# Mutating a minibinder against a C_GCAxxG_C_C family protein

The starting design was an 81-residue minibinder rich in arginine, modelled with two helices against a largely helical face of a C_GCAxxG_C_C family protein from Thermodesulfobacteriota.

Target sequence: MEEICMDLETAALKAGQYFGNGYHCAEAVVAATLEAAGQDKVQIQAAISCATAFGGGFGKSFEEACGALSGALIAIGYFHGRKTLDESWDLPARMGDDIRQAFLEQTGTTHCRTLRDRFGEEHQMAECRILVQETTRELIRILT

Starting binder: NRRQRRERRHRRERNRRIISRAAERLQATQRELARALQQGGGPENQEKIRKARERVQFWAQRYRQRVQKDLRDQAEDLLNQ

Backbone model:
């Protein structure tokens, strides 16, 4: 299902709203993207659960990959991941590289630590919320 | 054609969002720096000042770089109309 049931700007804003209201960055990206694609609640929750370990970088380390990017990769896997080993993984791999490049265009790095140093402690949550929103926007464009 | 127009519109919109974000961050980090300068000396506060200056410098450079990119992209789009 590649059709989007809500407009891209609304989906991006909802991702930002989910962030900080119970969902961490990876979960927020997954939740908003799957909701925008009209997925049912059981499927959305299952995908969110796959994203939980990617909060705060990898596992709250606040070092490696930003959770927003990790969440985007999980969403790509939800829509385009292989169901059998006979299927090519070229499409989801290309989409994964597309979102990686879009993320680097926005930020210059995938590292949570580097981003947090640039944001500073005072503004860190607000900046991460914006990054969640922008990543969701780019992800939906890649998926459609 | 239609795909090319959509991609050009997407690029222009992305450029504008990046510029706007950089401007907002620059203003926020300039306020952060001003507050740190008002708090006075001591090693801890001097480190806050140093970090705030680095962030101001980063966001100012990002803003300039992305404005220049946007102008180049606009020129390309006009040539391809």
């Amino acid at each position: 299902m590649e059709e989007i049931c809500m407009d891209l700007e609304t989906a991006a804003l909802k991702a930002g709203q989910y962030f900080g209201n119970g969902y961490h960055c990876a979960e927020a990206v997954v939740a908003a993207t799957l909701e925008a694609a009209g997925q049912d609640k059981v499927q959305i929750q299952a995908a969110i659960s796959c994203a939980t370990a990617f909060g705060g970088g990898f596992g709250k380390s606040f070092e490696e990959a930003c959770g927003a990017l990790s969440g985007a990769l999980i969403a790509i896997g939800y829509f385009h991941g292989r169901k059998t080993l006979d299927e090519s993984w070229d499409l989801p791999a290309r989409m994964g590289d597309d979102i990686r490049q879009a993320f680097l265009e926005q930020t210059g790095t995938t590292h949570c630590r580097t981003l947090r140093d640039r944001f500073g402690e005072e503004h860190q949550m607000a900046e991460c919320r914006i990054l969640v929103q922008e990543t969701t926007r780019e992800l939906i464009r890649i998926l459609t | 054609n239609r795909r090319q127009r959509r991609e050009r519109r997407h690029r222009r919109e992305r450029n504008r969002r990046i510029i706007s974000r950089a401007a907002e961050r620059l203003q926020a980090t300039q306020r952060e720096l001003a507050r740190a300068l008002q708090q006075g000396g001591g090693p801890e506060n001097q480190e806050k000042i140093r970090k705030a200056r680095e962030r101001v410098q980063f966001w100012a450079q990002r803003y300039r770089q992305r404005v220049q990119k946007d102008l180049r992209d606009q020129a390309e789009d006009l040539l391809n109309q």

The binder's first helix formed salt bridges with target Glu122, Glu127, Glu134, Glu138 and Arg141. Its second helix lay against the target's Asp117 to Gly120 stretch and reached Glu105 and Gln106.

Every structure and effect on binding described here came from computer prediction, not experiment. Each mutant was made from the baseline, the best design up to that point, and compared with it.

## 1. Arg17→Ala

Binder Arg17 formed salt bridges with target Glu134 and Glu138, but also lay near the like charges of Arg137 and Arg141. Trimming it to alanine was predicted to leave binding about the same. Ala17 made no lasting contact and the binder shifted. Its Arg14 switched from target Glu138 to Glu134, perhaps covering the loss.

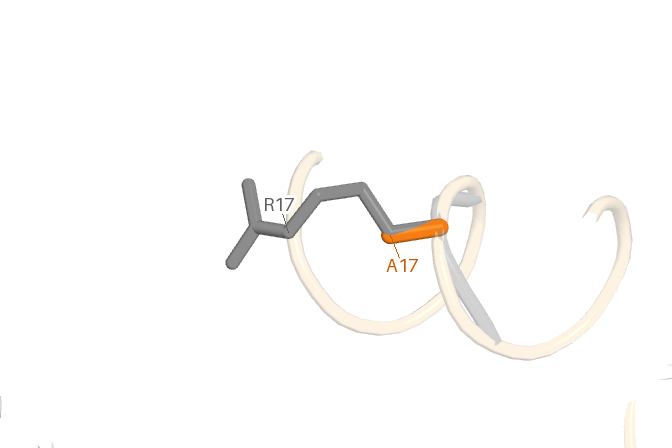
Arg17→Ala, with the old binder overlaid on the new pose, old side chain gray and new orange; target residues, blue in the close-ups, are too distant to appear here. Each close-up shows one of several predicted models, with close polar atoms joined by dashes; the discussion ignores those that don't recur across predictions.

## 2. Arg66→Trp

On the second helix, Arg66 held target Glu105 through a salt bridge and a backbone hydrogen bond. Predicted binding hardly moved with tryptophan. The ring packed against Glu105, and binder Glu7 gained a salt bridge to target Arg141, so the original bonds seemed replaceable.

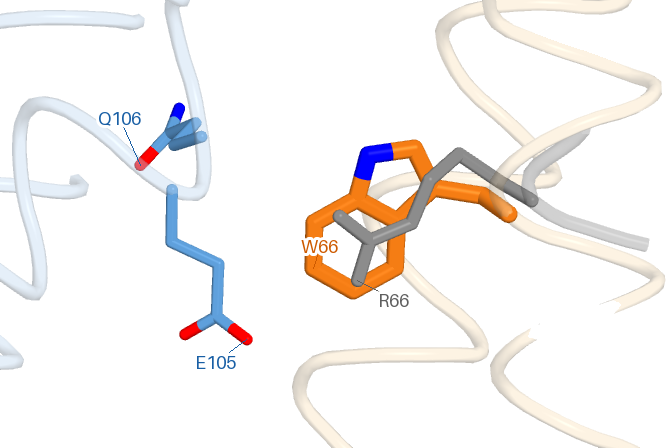
Arg66→Trp beside target Glu105 and Gln106.

## 3. Phe58→Asp

Binder Phe58 rested against target Arg118. Aspartate there was predicted to diminish binding, and the complex could not be modelled reliably. Although aspartate can pair with arginine, a short, charged side chain probably could not replace the ring's broad contact.

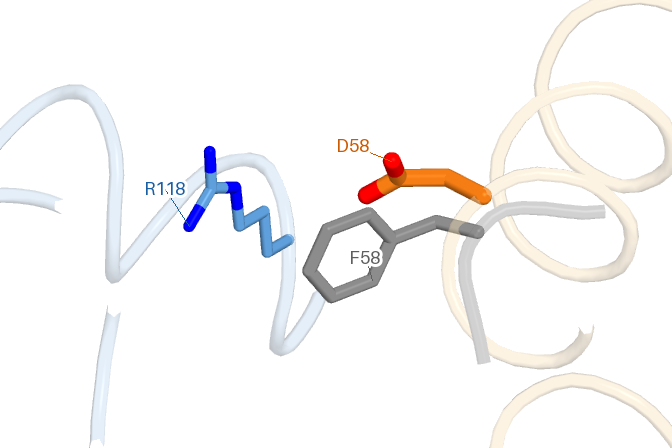
Phe58→Asp overlaid on the baseline pose, with target Arg118.

## 4. Phe58→Met

This mutant exchanged the same ring on target Arg118 for a flexible, nonpolar chain. It was predicted to diminish binding and gave no dependable pose. Hydrophobicity alone appeared insufficient, suggesting that Arg118 favored a flat aromatic face.

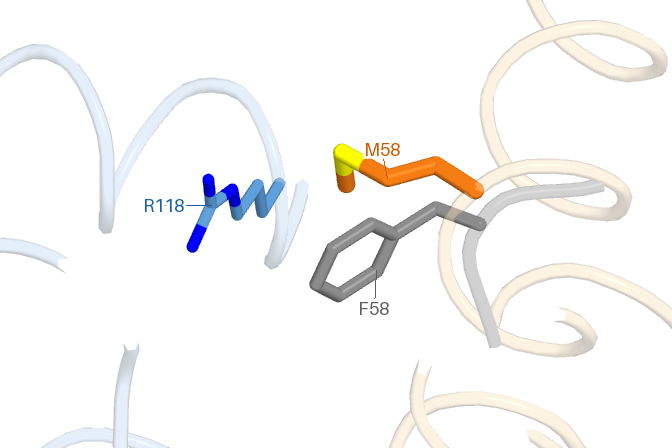
Phe58→Met overlaid on the baseline pose, with target Arg118.

## 5. Arg25→Asn + Phe58→Leu

Binder Arg25 packed against target Glu127 and formed a salt bridge with it, while Phe58 lay on target Arg118. Together, the mutations were predicted to diminish binding, leaving the placement uncertain. Losing the ring again was a plausible cause, but the effect of Asn25 could not be separated out.

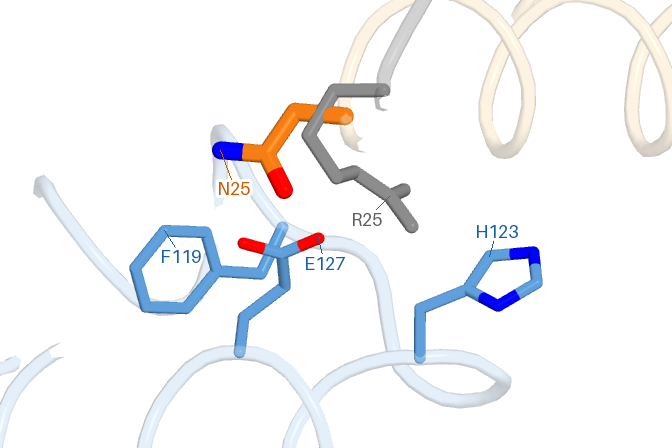
Arg25→Asn overlaid on the baseline pose, with target Phe119, His123 and Glu127.

## 6. Arg14→Lys

Arg14, on the first helix, paired with target Glu138. Lysine made no appreciable difference to predicted binding. It kept that salt bridge, added another to target Glu105, packed on Gln106 and hydrogen-bonded to the Ala102 backbone. Either long, positive side chain seemed to suit this acidic patch, and the extra contacts brought no gain.

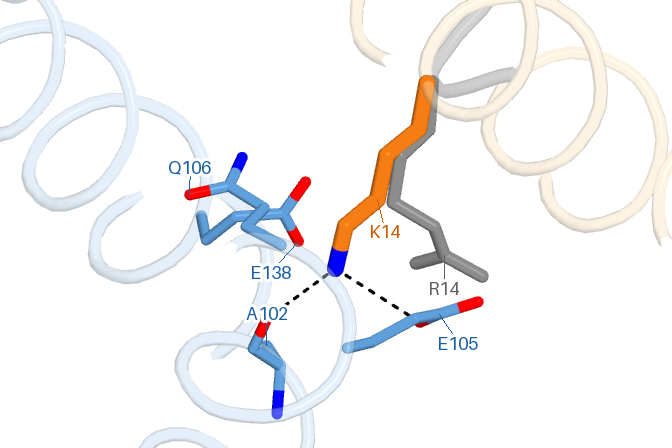
Arg14→Lys among target Ala102, Glu105, Gln106 and Glu138.

## 7. Arg21→Thr

Binder Arg21 formed a salt bridge with target Glu127 and leaned on Ile130. Threonine was predicted to diminish binding, and no trustworthy pose emerged. Short and branched close to the backbone, it may have been unable to reach Glu127 or to sit comfortably in the helix.

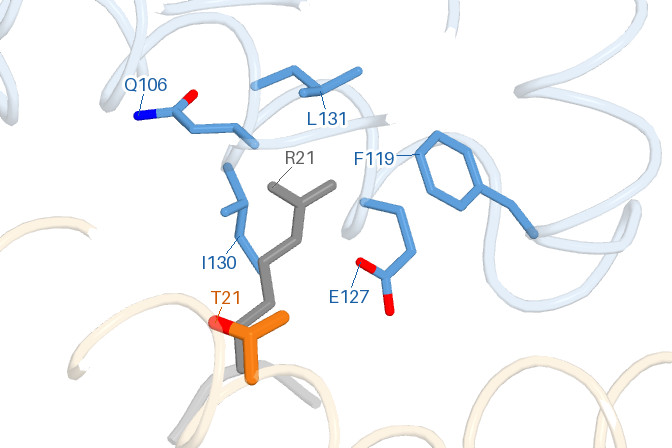
Arg21→Thr near target Gln106, Phe119, Glu127, Ile130 and Leu131.

## 8. Arg55→Asn

Binder Arg55 hydrogen-bonded to the backbone of target Asp117 and packed along Arg118 and Gly120. With asparagine, the prediction was for diminished binding, without a well-defined complex. An amide can donate hydrogen bonds, but this one probably lacked the reach.

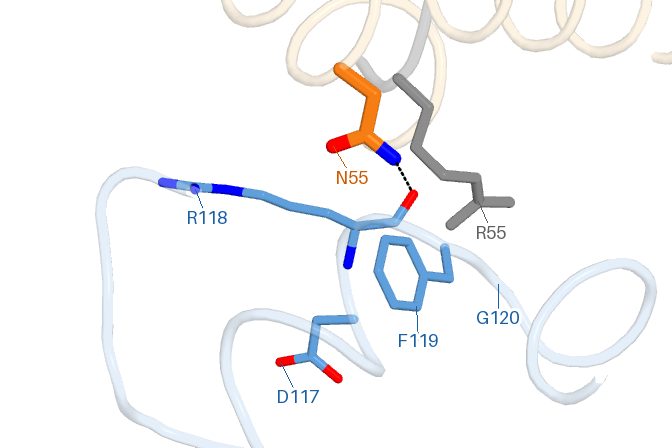
Arg55→Asn beside target Asp117, Arg118, Phe119 and Gly120.

## 9. Arg25→Met

Here the binder's Arg25, with its packing and salt bridge to target Glu127, was replaced on its own. Methionine was predicted to boost binding greatly. Met25 still touched Glu127 and also packed against target Phe119 and His123. A flexible, nonpolar chain tucked against these rings was apparently worth more than the salt bridge. This mutant became the baseline.

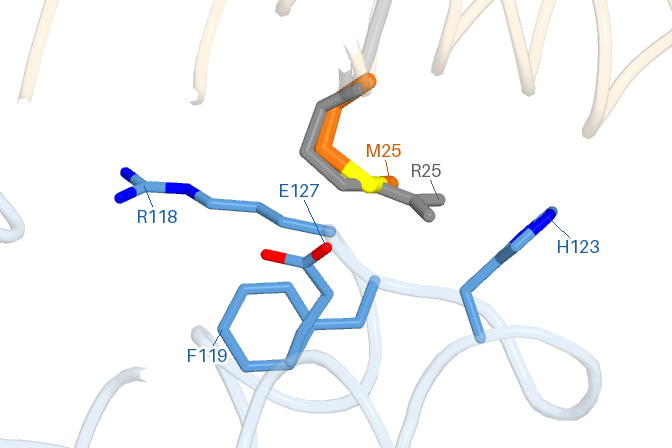
Arg25→Met near target Arg118, Phe119, His123 and Glu127.

## 10. Arg55→Val

In the new baseline, binder Arg55 still bonded to the target's Asp117 backbone and touched Gly120. Valine was predicted to diminish binding sharply, and the model found no reliable placement. Like asparagine, it was probably too short, and its side chain could offer no hydrogen bond.

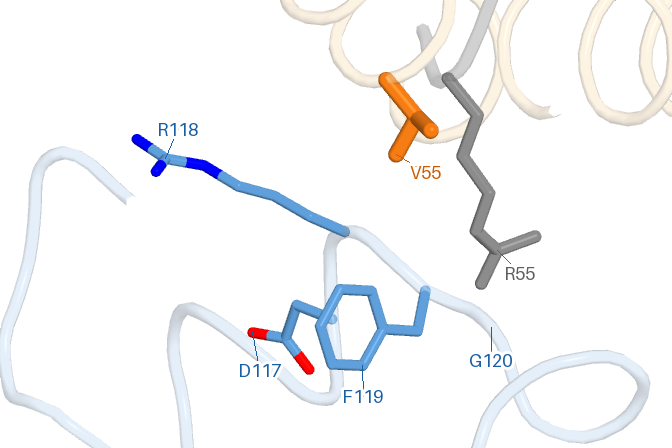
Arg55→Val beside target Asp117, Arg118, Phe119 and Gly120.

## 11. Arg21→Asn + Gln68→Ala

Binder Arg21 contacted target Glu127 and Ile130, whereas Gln68, on the second helix, had no consistent partner. The pair was predicted to boost binding and was carried forward. Asn21 hydrogen-bonded to Glu127, and Ala68 stayed clear of the target. Binder Arg14 also gained bonds to target Glu105 and the Ala102 backbone, though the second helix lost some contact.

Asparagine's amide may have reached Glu127 where threonine's hydroxyl could not, and alanine may have steadied its helix. Neither mutation was tested alone, so neither could take the credit.

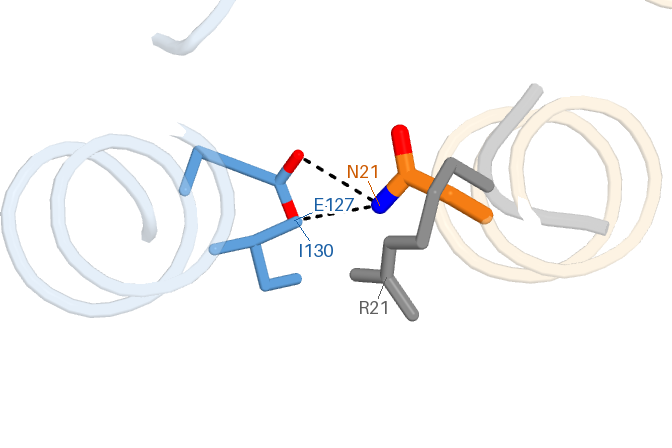
Arg21→Asn near target Glu127 and Ile130.

## 12. Phe58→Tyr + Arg66→Tyr

Binder Phe58 packed on target Arg118, and Arg66 hydrogen-bonded to the Glu105 backbone. The two tyrosines were predicted to diminish binding. Tyr58 kept the packing and added a hydrogen bond to Arg118, while Tyr66 kept the backbone bond. Binder Arg14 lost its bond to target Ala102, but the contacts offered no clear explanation.

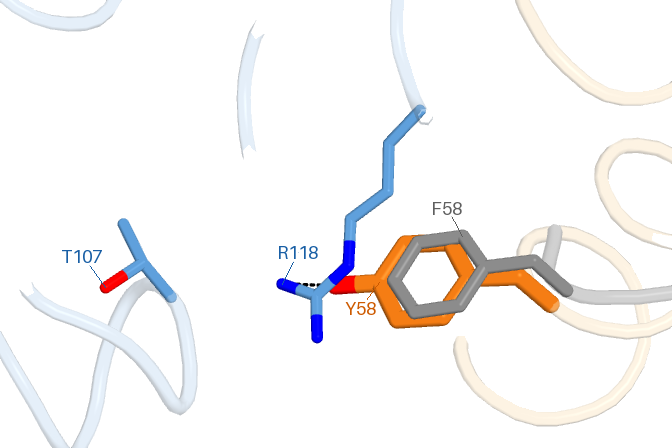
Phe58→Tyr near target Thr107 and Arg118.

## 13. Arg66→Gln

This mutation again replaced the arginine bonded to the target's Glu105 backbone. Binding was predicted to stay essentially level. Gln66 only grazed Glu105, which, together with the tryptophan result, suggested that this position contributed little.

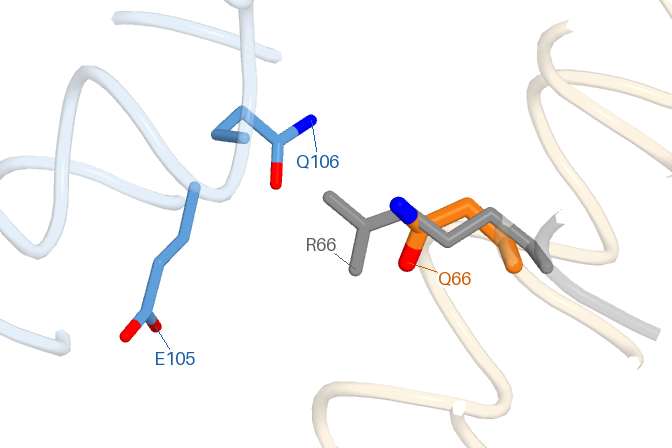
Arg66→Gln beside target Glu105 and Gln106.

## 14. Arg14→Ala + Arg17→Ala

Binder Arg14 bridged target Glu105 and Glu138 and bonded to the Ala102 backbone. Arg17 paired with target Glu134 and packed on Arg137. Removing both was predicted to diminish binding severely, with no credible pose remaining. Since Ala17 alone had been tolerated in the starting design, either Arg14 mattered more or the acidic patch needed at least one positive partner.

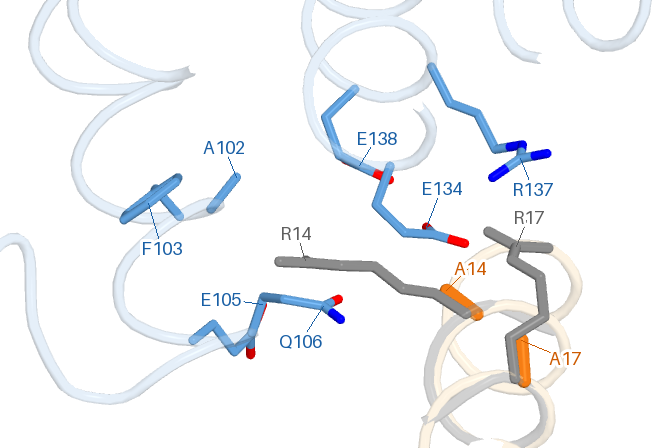
Arg14→Ala + Arg17→Ala overlaid on the baseline pose, near target Ala102, Glu105, Glu134, Arg137 and Glu138.

## 15. Asn21→Val + Phe58→Met

Binder Asn21 hydrogen-bonded to target Glu127, and Phe58 covered Arg118. This combination was predicted to diminish binding steeply, and the docking became uncertain. Met58 had already fared poorly alone. Valine, branched like threonine and unable to bond to Glu127, may have added to the loss.

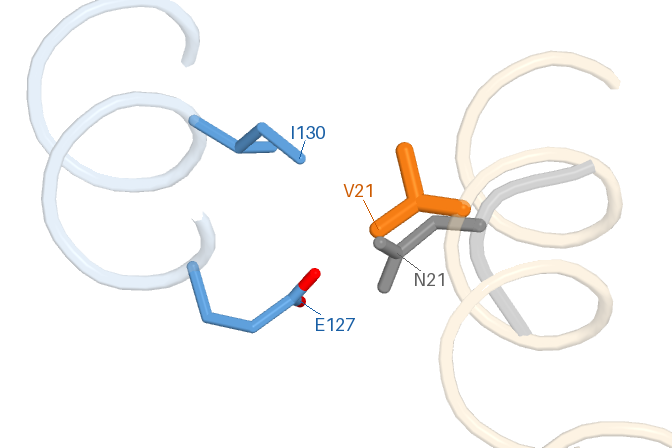
Asn21→Val overlaid on the baseline pose, with target Glu127 and Ile130.

## 16. Ile18→Leu

Ile18, on the first helix, packed against target Gln106. Its isomer leucine was predicted to boost binding, making this the baseline. Leu18 touched both Gln106 and Glu134, and binder Arg14 gained a salt bridge to that glutamate. Branching farther from the backbone probably let leucine fit the space better while also suiting the helix.

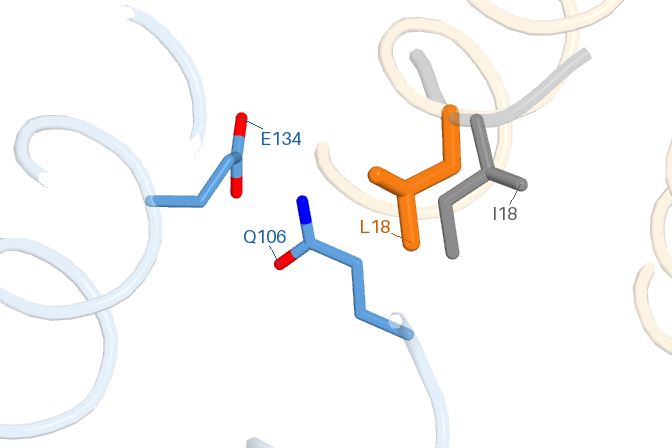
Ile18→Leu with target Gln106 and Glu134.

## 17. Arg14→Tyr + Leu18→Lys

Binder Arg14 now engaged target Glu105, Glu134, Glu138 and the Ala102 backbone, and Leu18 lay against Gln106 and Glu134. A large drop in binding was predicted for the double mutant. The binder took a different pose, with Tyr14 on target Leu13 and Gln133, and Lys18 on Ile130. Losing the salt bridges and burying a charge at a packing site could each have dislodged it.

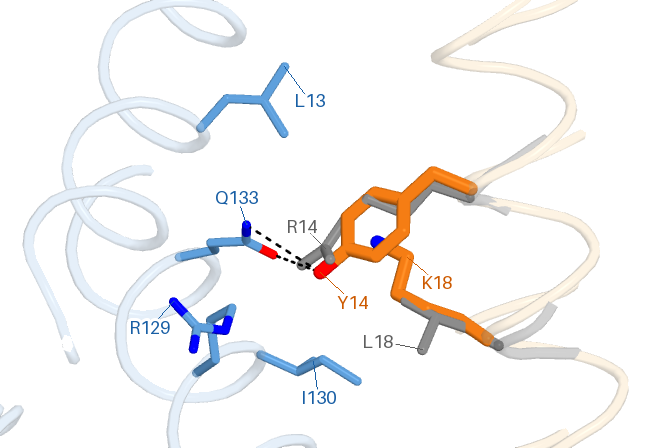
Arg14→Tyr + Leu18→Lys, with the old binder overlaid on the new pose, near target Leu13, Arg129, Ile130 and Gln133.

## The final design

The best design was mutant 16, carrying Ile18→Leu + Arg21→Asn + Arg25→Met + Gln68→Ala. Its interface was modelled with confidence, and it was predicted to bind far better than the starting design.

Final binder: NRRQRRERRHRRERNRRLISNAAEMLQATQRELARALQQGGGPENQEKIRKARERVQFWAQRYRQRVAKDLRDQAEDLLNQ

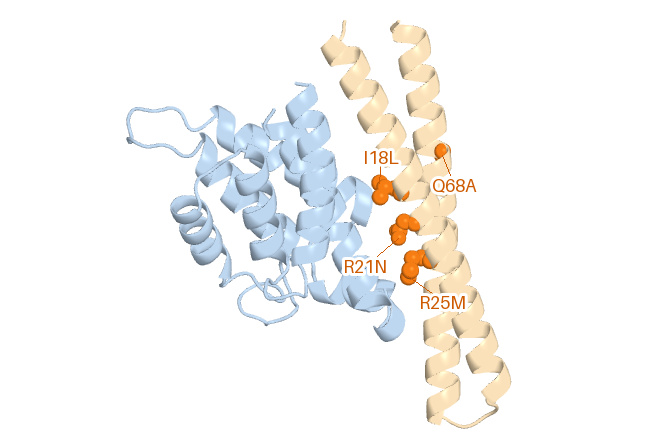
The final complex, with the target pale blue, the binder pale orange and the mutated side chains as orange spheres.

## What this target wants from a binder

On the binder's first helix, the predictions favored a long, positive side chain at position 14, facing target Glu105, Glu134 and Glu138. They favored nonpolar packing from Leu18 against target Gln106 and Glu134, and especially from Met25 against Phe119 and His123. Asn21 suited target Glu127, at least when accompanied by Ala68.

On the second helix, they favored keeping the long Arg55 for the target's Asp117 backbone and the Phe58 ring for Arg118. Binder Trp59 also contacted target Arg118 and Phe119 but was never varied. Positions 17 and 66 tolerated the single changes tried.

The predictions argued against short side chains at binder position 55, nonaromatic ones at 58, residues branched near the backbone at 21, and removing the positive charges at 14 and 17 together. Extra contacts alone did not ensure better predicted binding, and the largest gain came from trading a salt bridge for nonpolar packing.